Client: The target is an HTH iclR-type domain-containing protein from Microbacteriaceae, and the binder is a nanobody. Where do they meet?

Target: MTHESHFVDADSWVAAVDHVVGHPAARPILDETGMEPGTLLAVARVEAVRADAGGIALLSHEQLAECTGLPRATVLRARLALIELGLEHLATAPGAPGTIRRLLCLHCATA

Starting nanobody: QVQLVESGGALVQPGGSLRLSCAASGFTISSSFMRWYRQAPGKEREWVATIGRSARSTAYEDSVKGRFTISRDDARNTVYLQMNSLKPEDTAVYYCAKDLAAHGYPPSASSWGQGTQVTVSS

This is the structural model for those sequences.
């Protein structure tokens, strides 16, 4: 991992998501992904609670949709928004070619 | 390697206008959200404006709304900030950036250029 920010715990990460989505700088990302701040935060809360202690997301898009009660397409757009906001990062796992991990982070390094 | 080179800063009188440019290399701006920040002496760097992948997707800090316009020219891989009705409080070094740096979550250090100085003084 080369990014400088780390997942500390679910509450801290959700607070960071809430802070970022409330800032006017986030508006173009929310608009282009079709995300309302409240919907994004609802997805983020479930994702954070269900992540492992190191901030690796454990739920599939479908599982996250089931947990939130939101359409799968909405969950997909929410996760794309989280990536654009610098709060999630997709990385390949060392030693497991073809495996993509989704990392919750406070300020993800771009690949 | 991502590089951003800001230019166009100058000394201007209050009420004047300037257009800043940000030439990008190492990535294509049309695939990115691009932003302007500014940093006044002794203050933290603050967000000024954002332009999305759609040039119509823009947002501005309240104190510059109606006076500043962010735009881009994808063919030249360049972002602009048109600044009108300049005020002394607009005095700062202006930076463009690829990443979001809101509320204490700075982008990576490799995302910043040298900036361009704007000074608004009588």
């Amino acid at each position: 991992m080369t990014h400088e920010s780390h997942f500390v715990d679910a509450d801290s990460w959700v607070a960071a998501v809430d802070h970022v989505v409330g800032h006017p700088a986030a508006r173009p990302i929310l608009d282009e992904t079709g995300m309302e701040p409240g919907t994004l935060l609802a997805v983020a809360r479930v994702e954070a609670v269900r992540a492992d202690a190191g901030g690796i997301a454990l739920l599939s898009h479908e599982q996250l949709a089931e947990c939130t009660g939101l359409p799968r397409a909405t969950v997909l757009r929410a996760r794309l928004a989280l990536i654009e906001l610098g709060l999630e990062h997709l990385a390949t796992a060392p030693g497991a070619p073809g495996t993509i991990r989704r990392l919750l982070c406070l300020h993800c390094a771009t690949a | 390697q991502v590089q951003l080179v800001e230019s166009g800063g100058a000394l201007v009188q209050p009420g004047g206008s300037l257009r800043l440019s940000c030439a990008a290399s190492g990535f294509t701006i049309s695939s990115s959200f691009m932003r302007w920040y500014r940093q006044a002496p002794g203050k933290e760097r603050e967000w000024v404006a954002t332009i999305g992948r759609s040039a119509r997707s823009t947002a501005y800090e309240d104190s510059v709304k109606g006076r500043f316009t962010i735009s881009r020219d994808d063919a030249r891989n360049t972002v602009y900030l048109q600044m009108n009705s300049l005020k002394p409080e607009d005095t700062a070094v202006y930076y463009c950036a690829k990443d979001l740096a809101a509320h204490g979550y700075p982008p990576s250090a490799s995302s910043w250029g040298q900036g361009t100085q704007v000074t608004v003084s009588s």

Consultant: At a mostly helical site, where the target's nonpolar Ala25, Pro28 and Ile29 lie alongside His23 and the acidic Glu32 and Glu84. All structures and outcomes here are computed predictions, with no binding measured. Numbering is sequential along each chain, not by antibody convention.

Client: What if we change the binder's alanine 59 to leucine and leucine 100 to isoleucine?

Consultant: Computed binding goes down sharply. Ala59 in CDR2 rests against target Pro28, and Leu100 in CDR3 grazes target Val20, Ala25 and Leu85. The new design has no reliable placement, and neither replacement can be singled out.

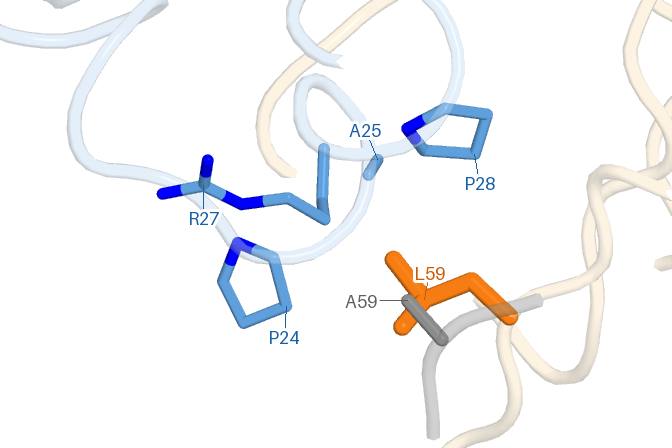
Alanine 59 to leucine near target Pro24, Ala25 and Pro28, with the old side chain gray, the new one orange and target residues blue. Only one of the repeated predictions is pictured each time, with dashes for its possible hydrogen bonds; the text goes by what most predictions agree on, which may be fewer bonds.

Client: And threonine 50 to leucine?

Consultant: That is predicted to impair binding relative to the start. Thr50 in CDR2 lies against target Pro28, whereas with leucine the docking is uncertain. Its longer reach may fit poorly.

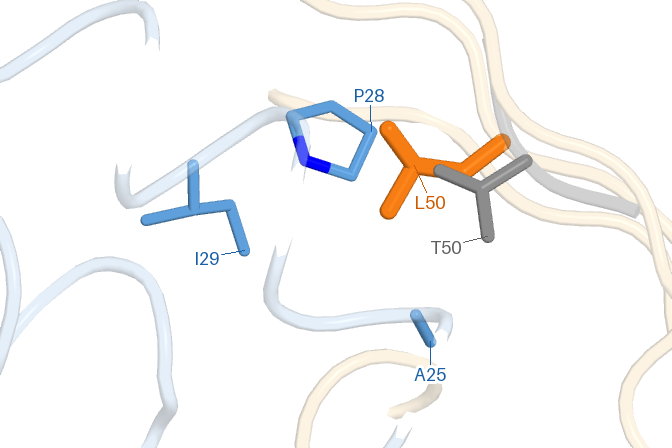
Threonine 50 to leucine, beside target Ala25, Pro28 and Ile29.

Client: What about proline 106 to arginine?

Consultant: Predicted binding is essentially unchanged. A backbone hydrogen bond between this CDR3 position and target His107 gives way to a glancing contact, suggesting that the bond matters little.

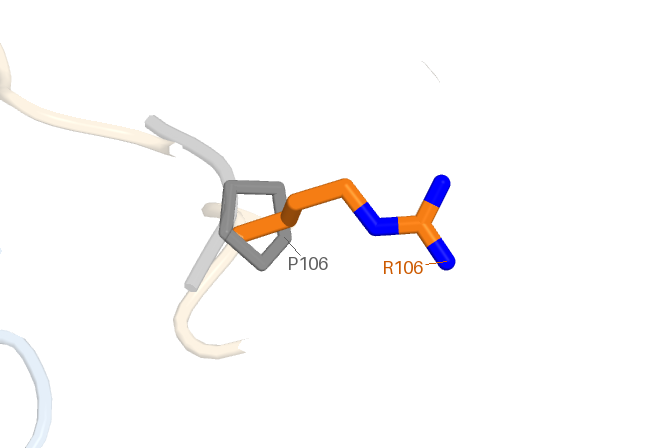
Proline 106 to arginine, with no target residue near enough to show.

Client: Glycine 52 to glutamate, with arginine 53 to lysine?

Consultant: This design is far inferior to the start by the score. In CDR2, Gly52 skims target Glu32, while Arg53 makes a backbone hydrogen bond with Glu32 and a salt bridge with target Glu84. No dependable pose remains, possibly because a side chain at 52 crowds the loop.

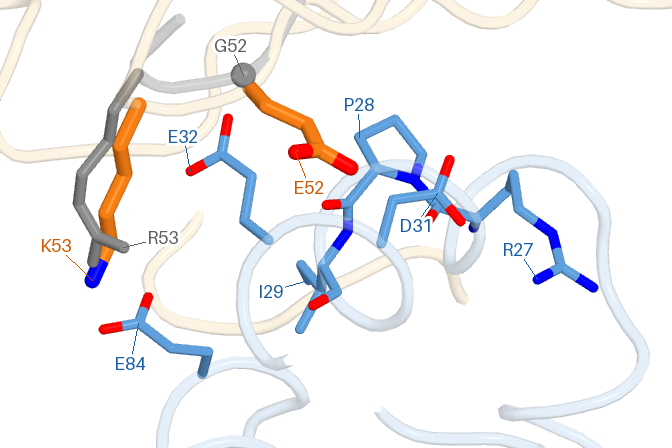
Glycine 52 to glutamate and arginine 53 to lysine, laid onto the earlier pose near target Glu32 and Glu84.

Client: How does alanine 102 to valine fare?

Consultant: It is expected to enhance affinity greatly, and this design becomes the current lead. Both side chains sit against target His23, but valine offers the ring more nonpolar surface and may seat CDR3 better. Elsewhere, binder Lys98 gains a hydrogen bond to target Thr110, and binder Tyr105 meets target Ala16.

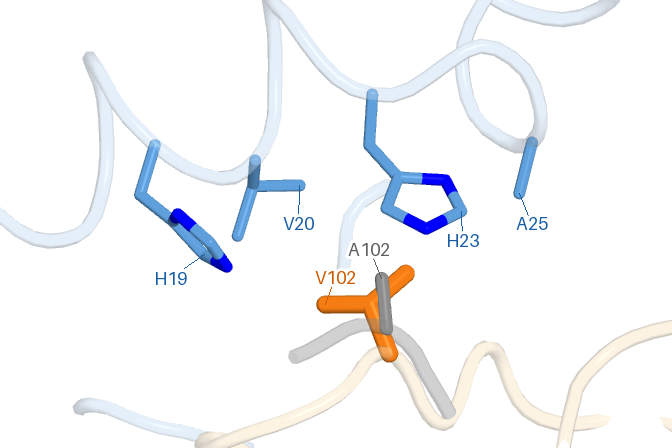
Alanine 102 to valine, near target His19, Val20 and His23.

Client: On that lead, phenylalanine 33 to tyrosine and serine 57 to valine?

Consultant: Predicted binding is reduced. Position 33 in CDR1 still covers target Pro28, Ile29, Glu32 and Glu84, and tyrosine adds a hydrogen bond to Glu32. However, Val57 in CDR2 cannot make serine's hydrogen bond to Glu32, and binder Arg53 loses the salt bridge it has with that residue in the lead. Those losses may outweigh the gain.

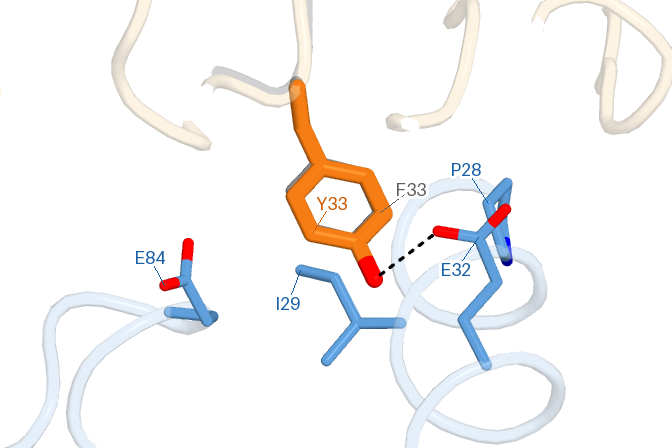
Phenylalanine 33 to tyrosine, among target Pro28, Ile29, Glu32 and Glu84.

Client: Glycine 52 to histidine, plus threonine 58 to methionine?

Consultant: Computed binding falls steeply. The original CDR2 residues only brush the target, Gly52 at Glu32 and Thr58 at Pro28. With both enlarged, the nanobody cannot be placed with confidence.

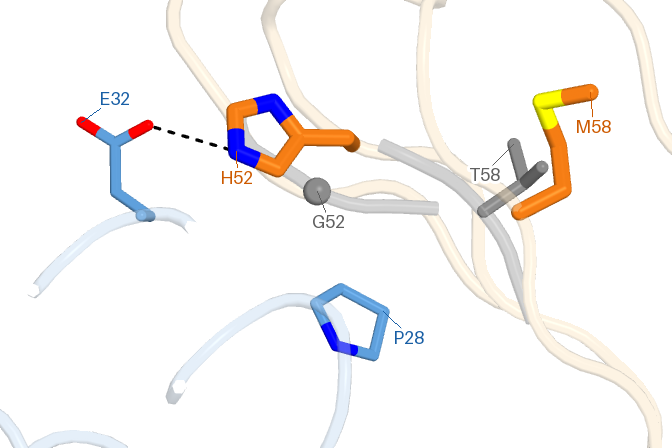
Glycine 52 to histidine and threonine 58 to methionine, by target Pro28 and Glu32.

Client: And glycine 52 to aspartate alone?

Consultant: It is predicted to impair binding severely. The light contact with target Glu32 gives way to an unresolved pose. Charge repulsion could contribute, but the histidine design suggests a broader need for glycine's small size or backbone flexibility.

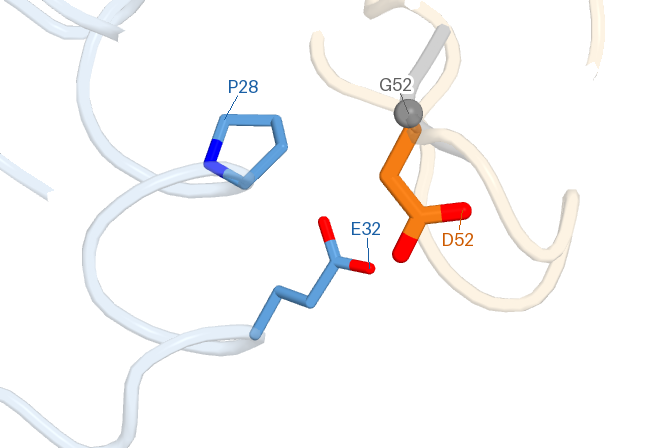
Glycine 52 to aspartate, by target Pro28 and Glu32.

Client: What about arginine 53 to lysine with leucine 100 to phenylalanine?

Consultant: Predicted binding is improved, and both replacements join Val102 in the current lead. Where Leu100 contacts target Ala25 and Leu85, the larger ring also reaches Val20, Ala26 and Ile29. Lys53 keeps the backbone hydrogen bond with target Glu32 and the salt bridge to Glu84, but not the bridge to Glu32. Fuller nonpolar packing plausibly explains the gain, though neither change is isolated.

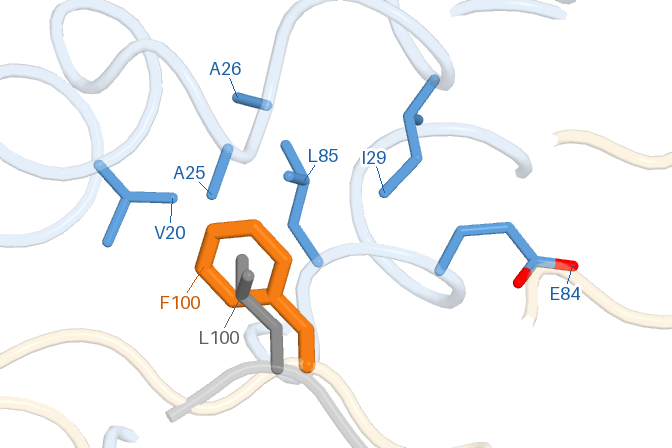
Leucine 100 to phenylalanine, amid target Val20, Ala25, Ala26, Ile29 and Leu85.

Client: Arginine 35 to tyrosine?

Consultant: Computed binding goes up, so Tyr35 is carried forward too. This CDR1 position only grazes target Ile29 and Glu84, and with tyrosine Ala25 as well. Binder Thr50 gains a hydrogen bond to the Ala25 backbone, while binder Asp99 loses one to target Thr110 and binder Tyr105 leaves target Ala16 and His19. The benefit may be indirect, through a shift in seating.

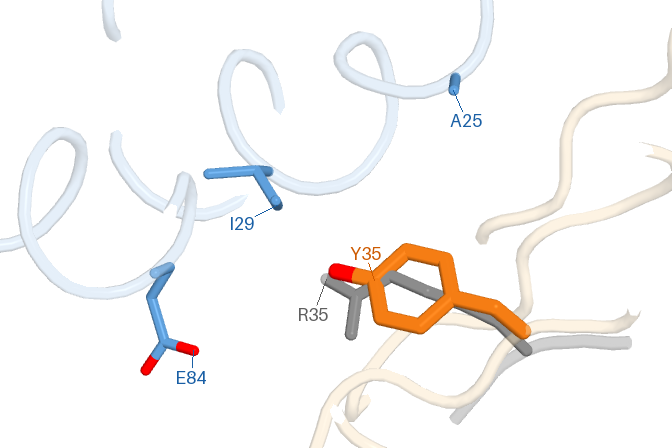
Arginine 35 to tyrosine, near target Ala25, Ile29 and Glu84.

Client: What does threonine 50 to isoleucine do?

Consultant: Predicted binding holds about level, and the lead keeps threonine. Isoleucine retains contact with target Pro28 and trades the hydrogen bond for packing against Ala25 and Ile29. Branching near the backbone, as threonine does, may suit this spot better than leucine's shape, although the leucine design has a different parent.

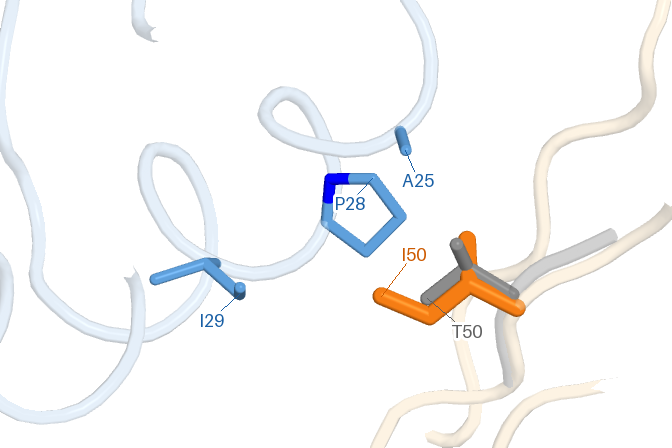
Threonine 50 to isoleucine, beside target Ala25, Pro28 and Ile29.

Client: Phenylalanine 33 to tyrosine, with tyrosine 35 to tryptophan?

Consultant: The pair is expected to reduce affinity. Tyr33 keeps the same neighbors, and Trp35 presses against target Ile29, which binder Phe100 no longer contacts. The bulkier ring may displace Phe100, a cost apparently not repaid by regained contacts with target Thr110 and Ala16.

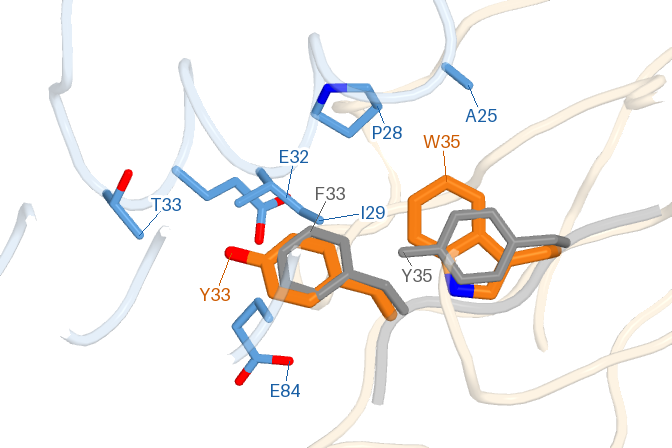
Phenylalanine 33 to tyrosine and tyrosine 35 to tryptophan, around target Pro28, Ile29 and Glu84.

Client: Tyrosine 35 to valine, with glycine 52 to glutamine?

Consultant: By the score, this is far inferior to the current lead. Both original residues touch the target only lightly, yet the new design has no trustworthy pose. Glutamine is uncharged, which again hints at a lack of room at 52, though Val35 may contribute.

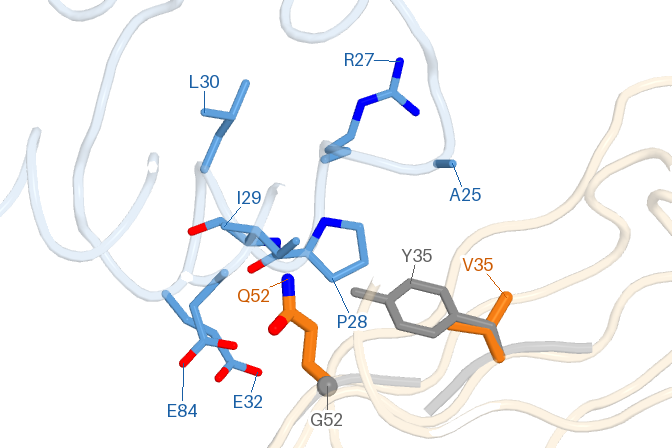
Tyrosine 35 to valine and glycine 52 to glutamine, laid onto the earlier pose near target Pro28, Ile29 and Glu32.

Client: And phenylalanine 100 to valine?

Consultant: Computed binding goes down. The ring spans the target patch around Val20, Ile29 and Leu85, while valine makes no lasting contact. It is probably too short.

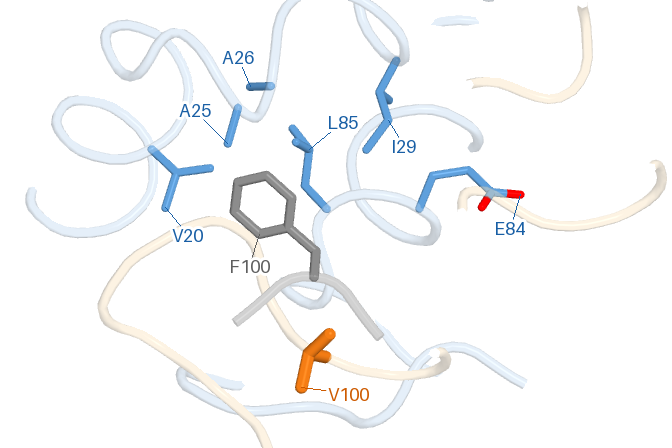
Phenylalanine 100 to valine, facing target Val20, Ile29 and Leu85.

Client: Tyrosine 105 to leucine?

Consultant: Expected affinity is about the same, so the lead stands. In CDR3, leucine settles against target His107, which tyrosine only skims. Binder Lys98 and Asp99 gain hydrogen bonds to target Thr110, but binder Phe100 loses target Ile29, and these changes may cancel.

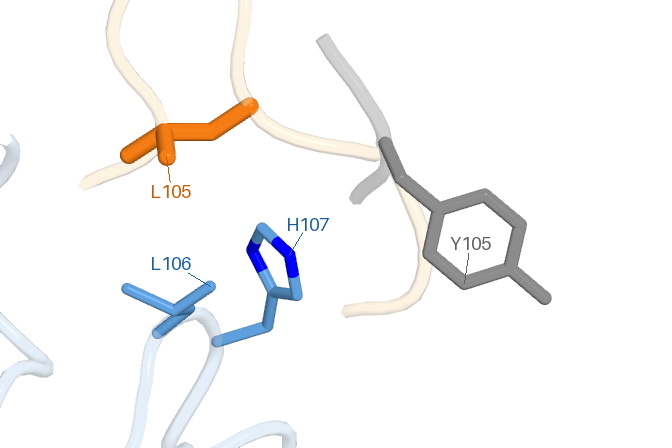
Tyrosine 105 to leucine near target Leu106 and His107, with the old binder laid onto the new pose.

Client: Phenylalanine 33 to leucine, plus serine 57 to aspartate?

Consultant: Together they are predicted to impair binding. Leu33 keeps target Pro28, Ile29 and Glu84 but loses Glu32. Asp57 gives up serine's hydrogen bond and puts a negative charge near target Asp31 and Glu32. Lost packing and repulsion could both matter.

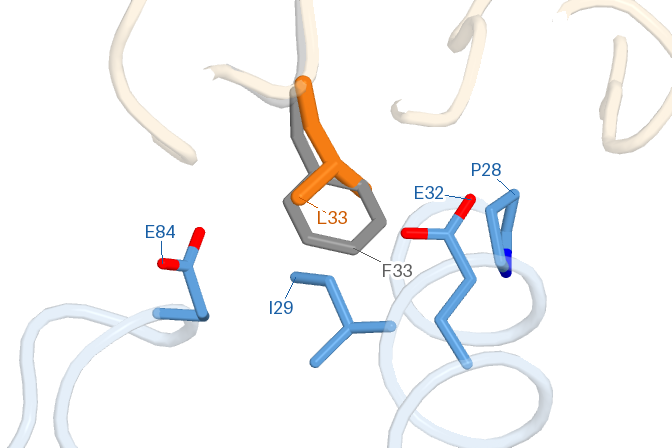
Phenylalanine 33 to leucine, among target Pro28, Ile29, Glu32 and Glu84.

Client: Valine 102 to threonine, with proline 106 to leucine?

Consultant: Predicted binding hardly moves, and neither replacement is kept. Thr102 exchanges contact with target His23 for contact with Val20 and a backbone hydrogen bond with His107. Leu106 loses proline's faint touch on His107. Threonine's valine-like shape may let it stand in.

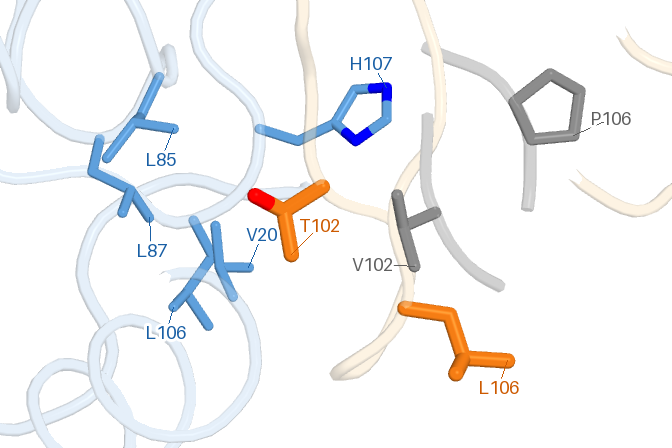
Valine 102 to threonine and proline 106 to leucine near target Val20 and His107, with the old binder laid onto the new pose.

Client: Which design ranks highest overall?

Consultant: The one carrying Tyr35, Lys53, Phe100 and Val102. Its predicted binding is far better than the start's, and its interface is modelled with confidence.

Its sequence: QVQLVESGGALVQPGGSLRLSCAASGFTISSSFMYWYRQAPGKEREWVATIGKSARSTAYEDSVKGRFTISRDDARNTVYLQMNSLKPEDTAVYYCAKDFAVHGYPPSASSWGQGTQVTVSS

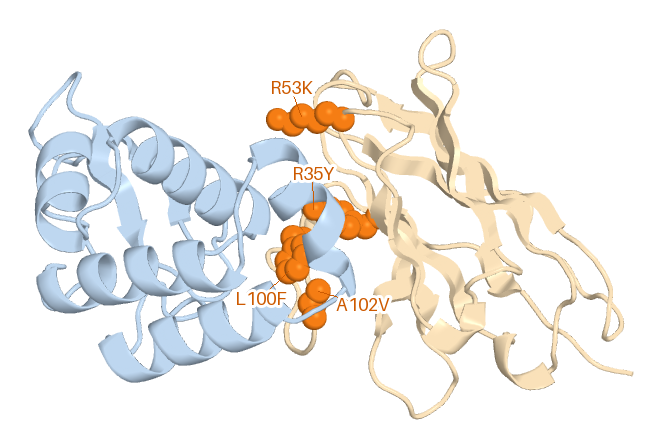
The whole final complex, with the target pale blue, the binder pale orange and side chains that differ from the start as orange spheres.

Client: So what does this target want from a binder?

Consultant: The predictions favor nonpolar cover for its helices: binder Phe100 in the patch around target Val20 and Leu85, Phe33 over target Pro28 and Ile29, and a small branched residue at 102, such as valine against target His23. The binder's framework Trp47 also lies along target His23 to Ala25, and binder Ala59 meets Pro28. Threonine or isoleucine suits position 50, and tyrosine is preferred to arginine at 35.

Facing target Glu32 and Glu84, the favored design has a positive residue at 53 and hydrogen bonds from Ser54 and Ser57. Binder positions 105 and 106 appear tolerant. The predictions argue against a short side chain at 100, leucine at 50 and, from paired replacements only, an acid at 57 or extra bulk at 33 and 35. Most consistently, they favor leaving Gly52 alone.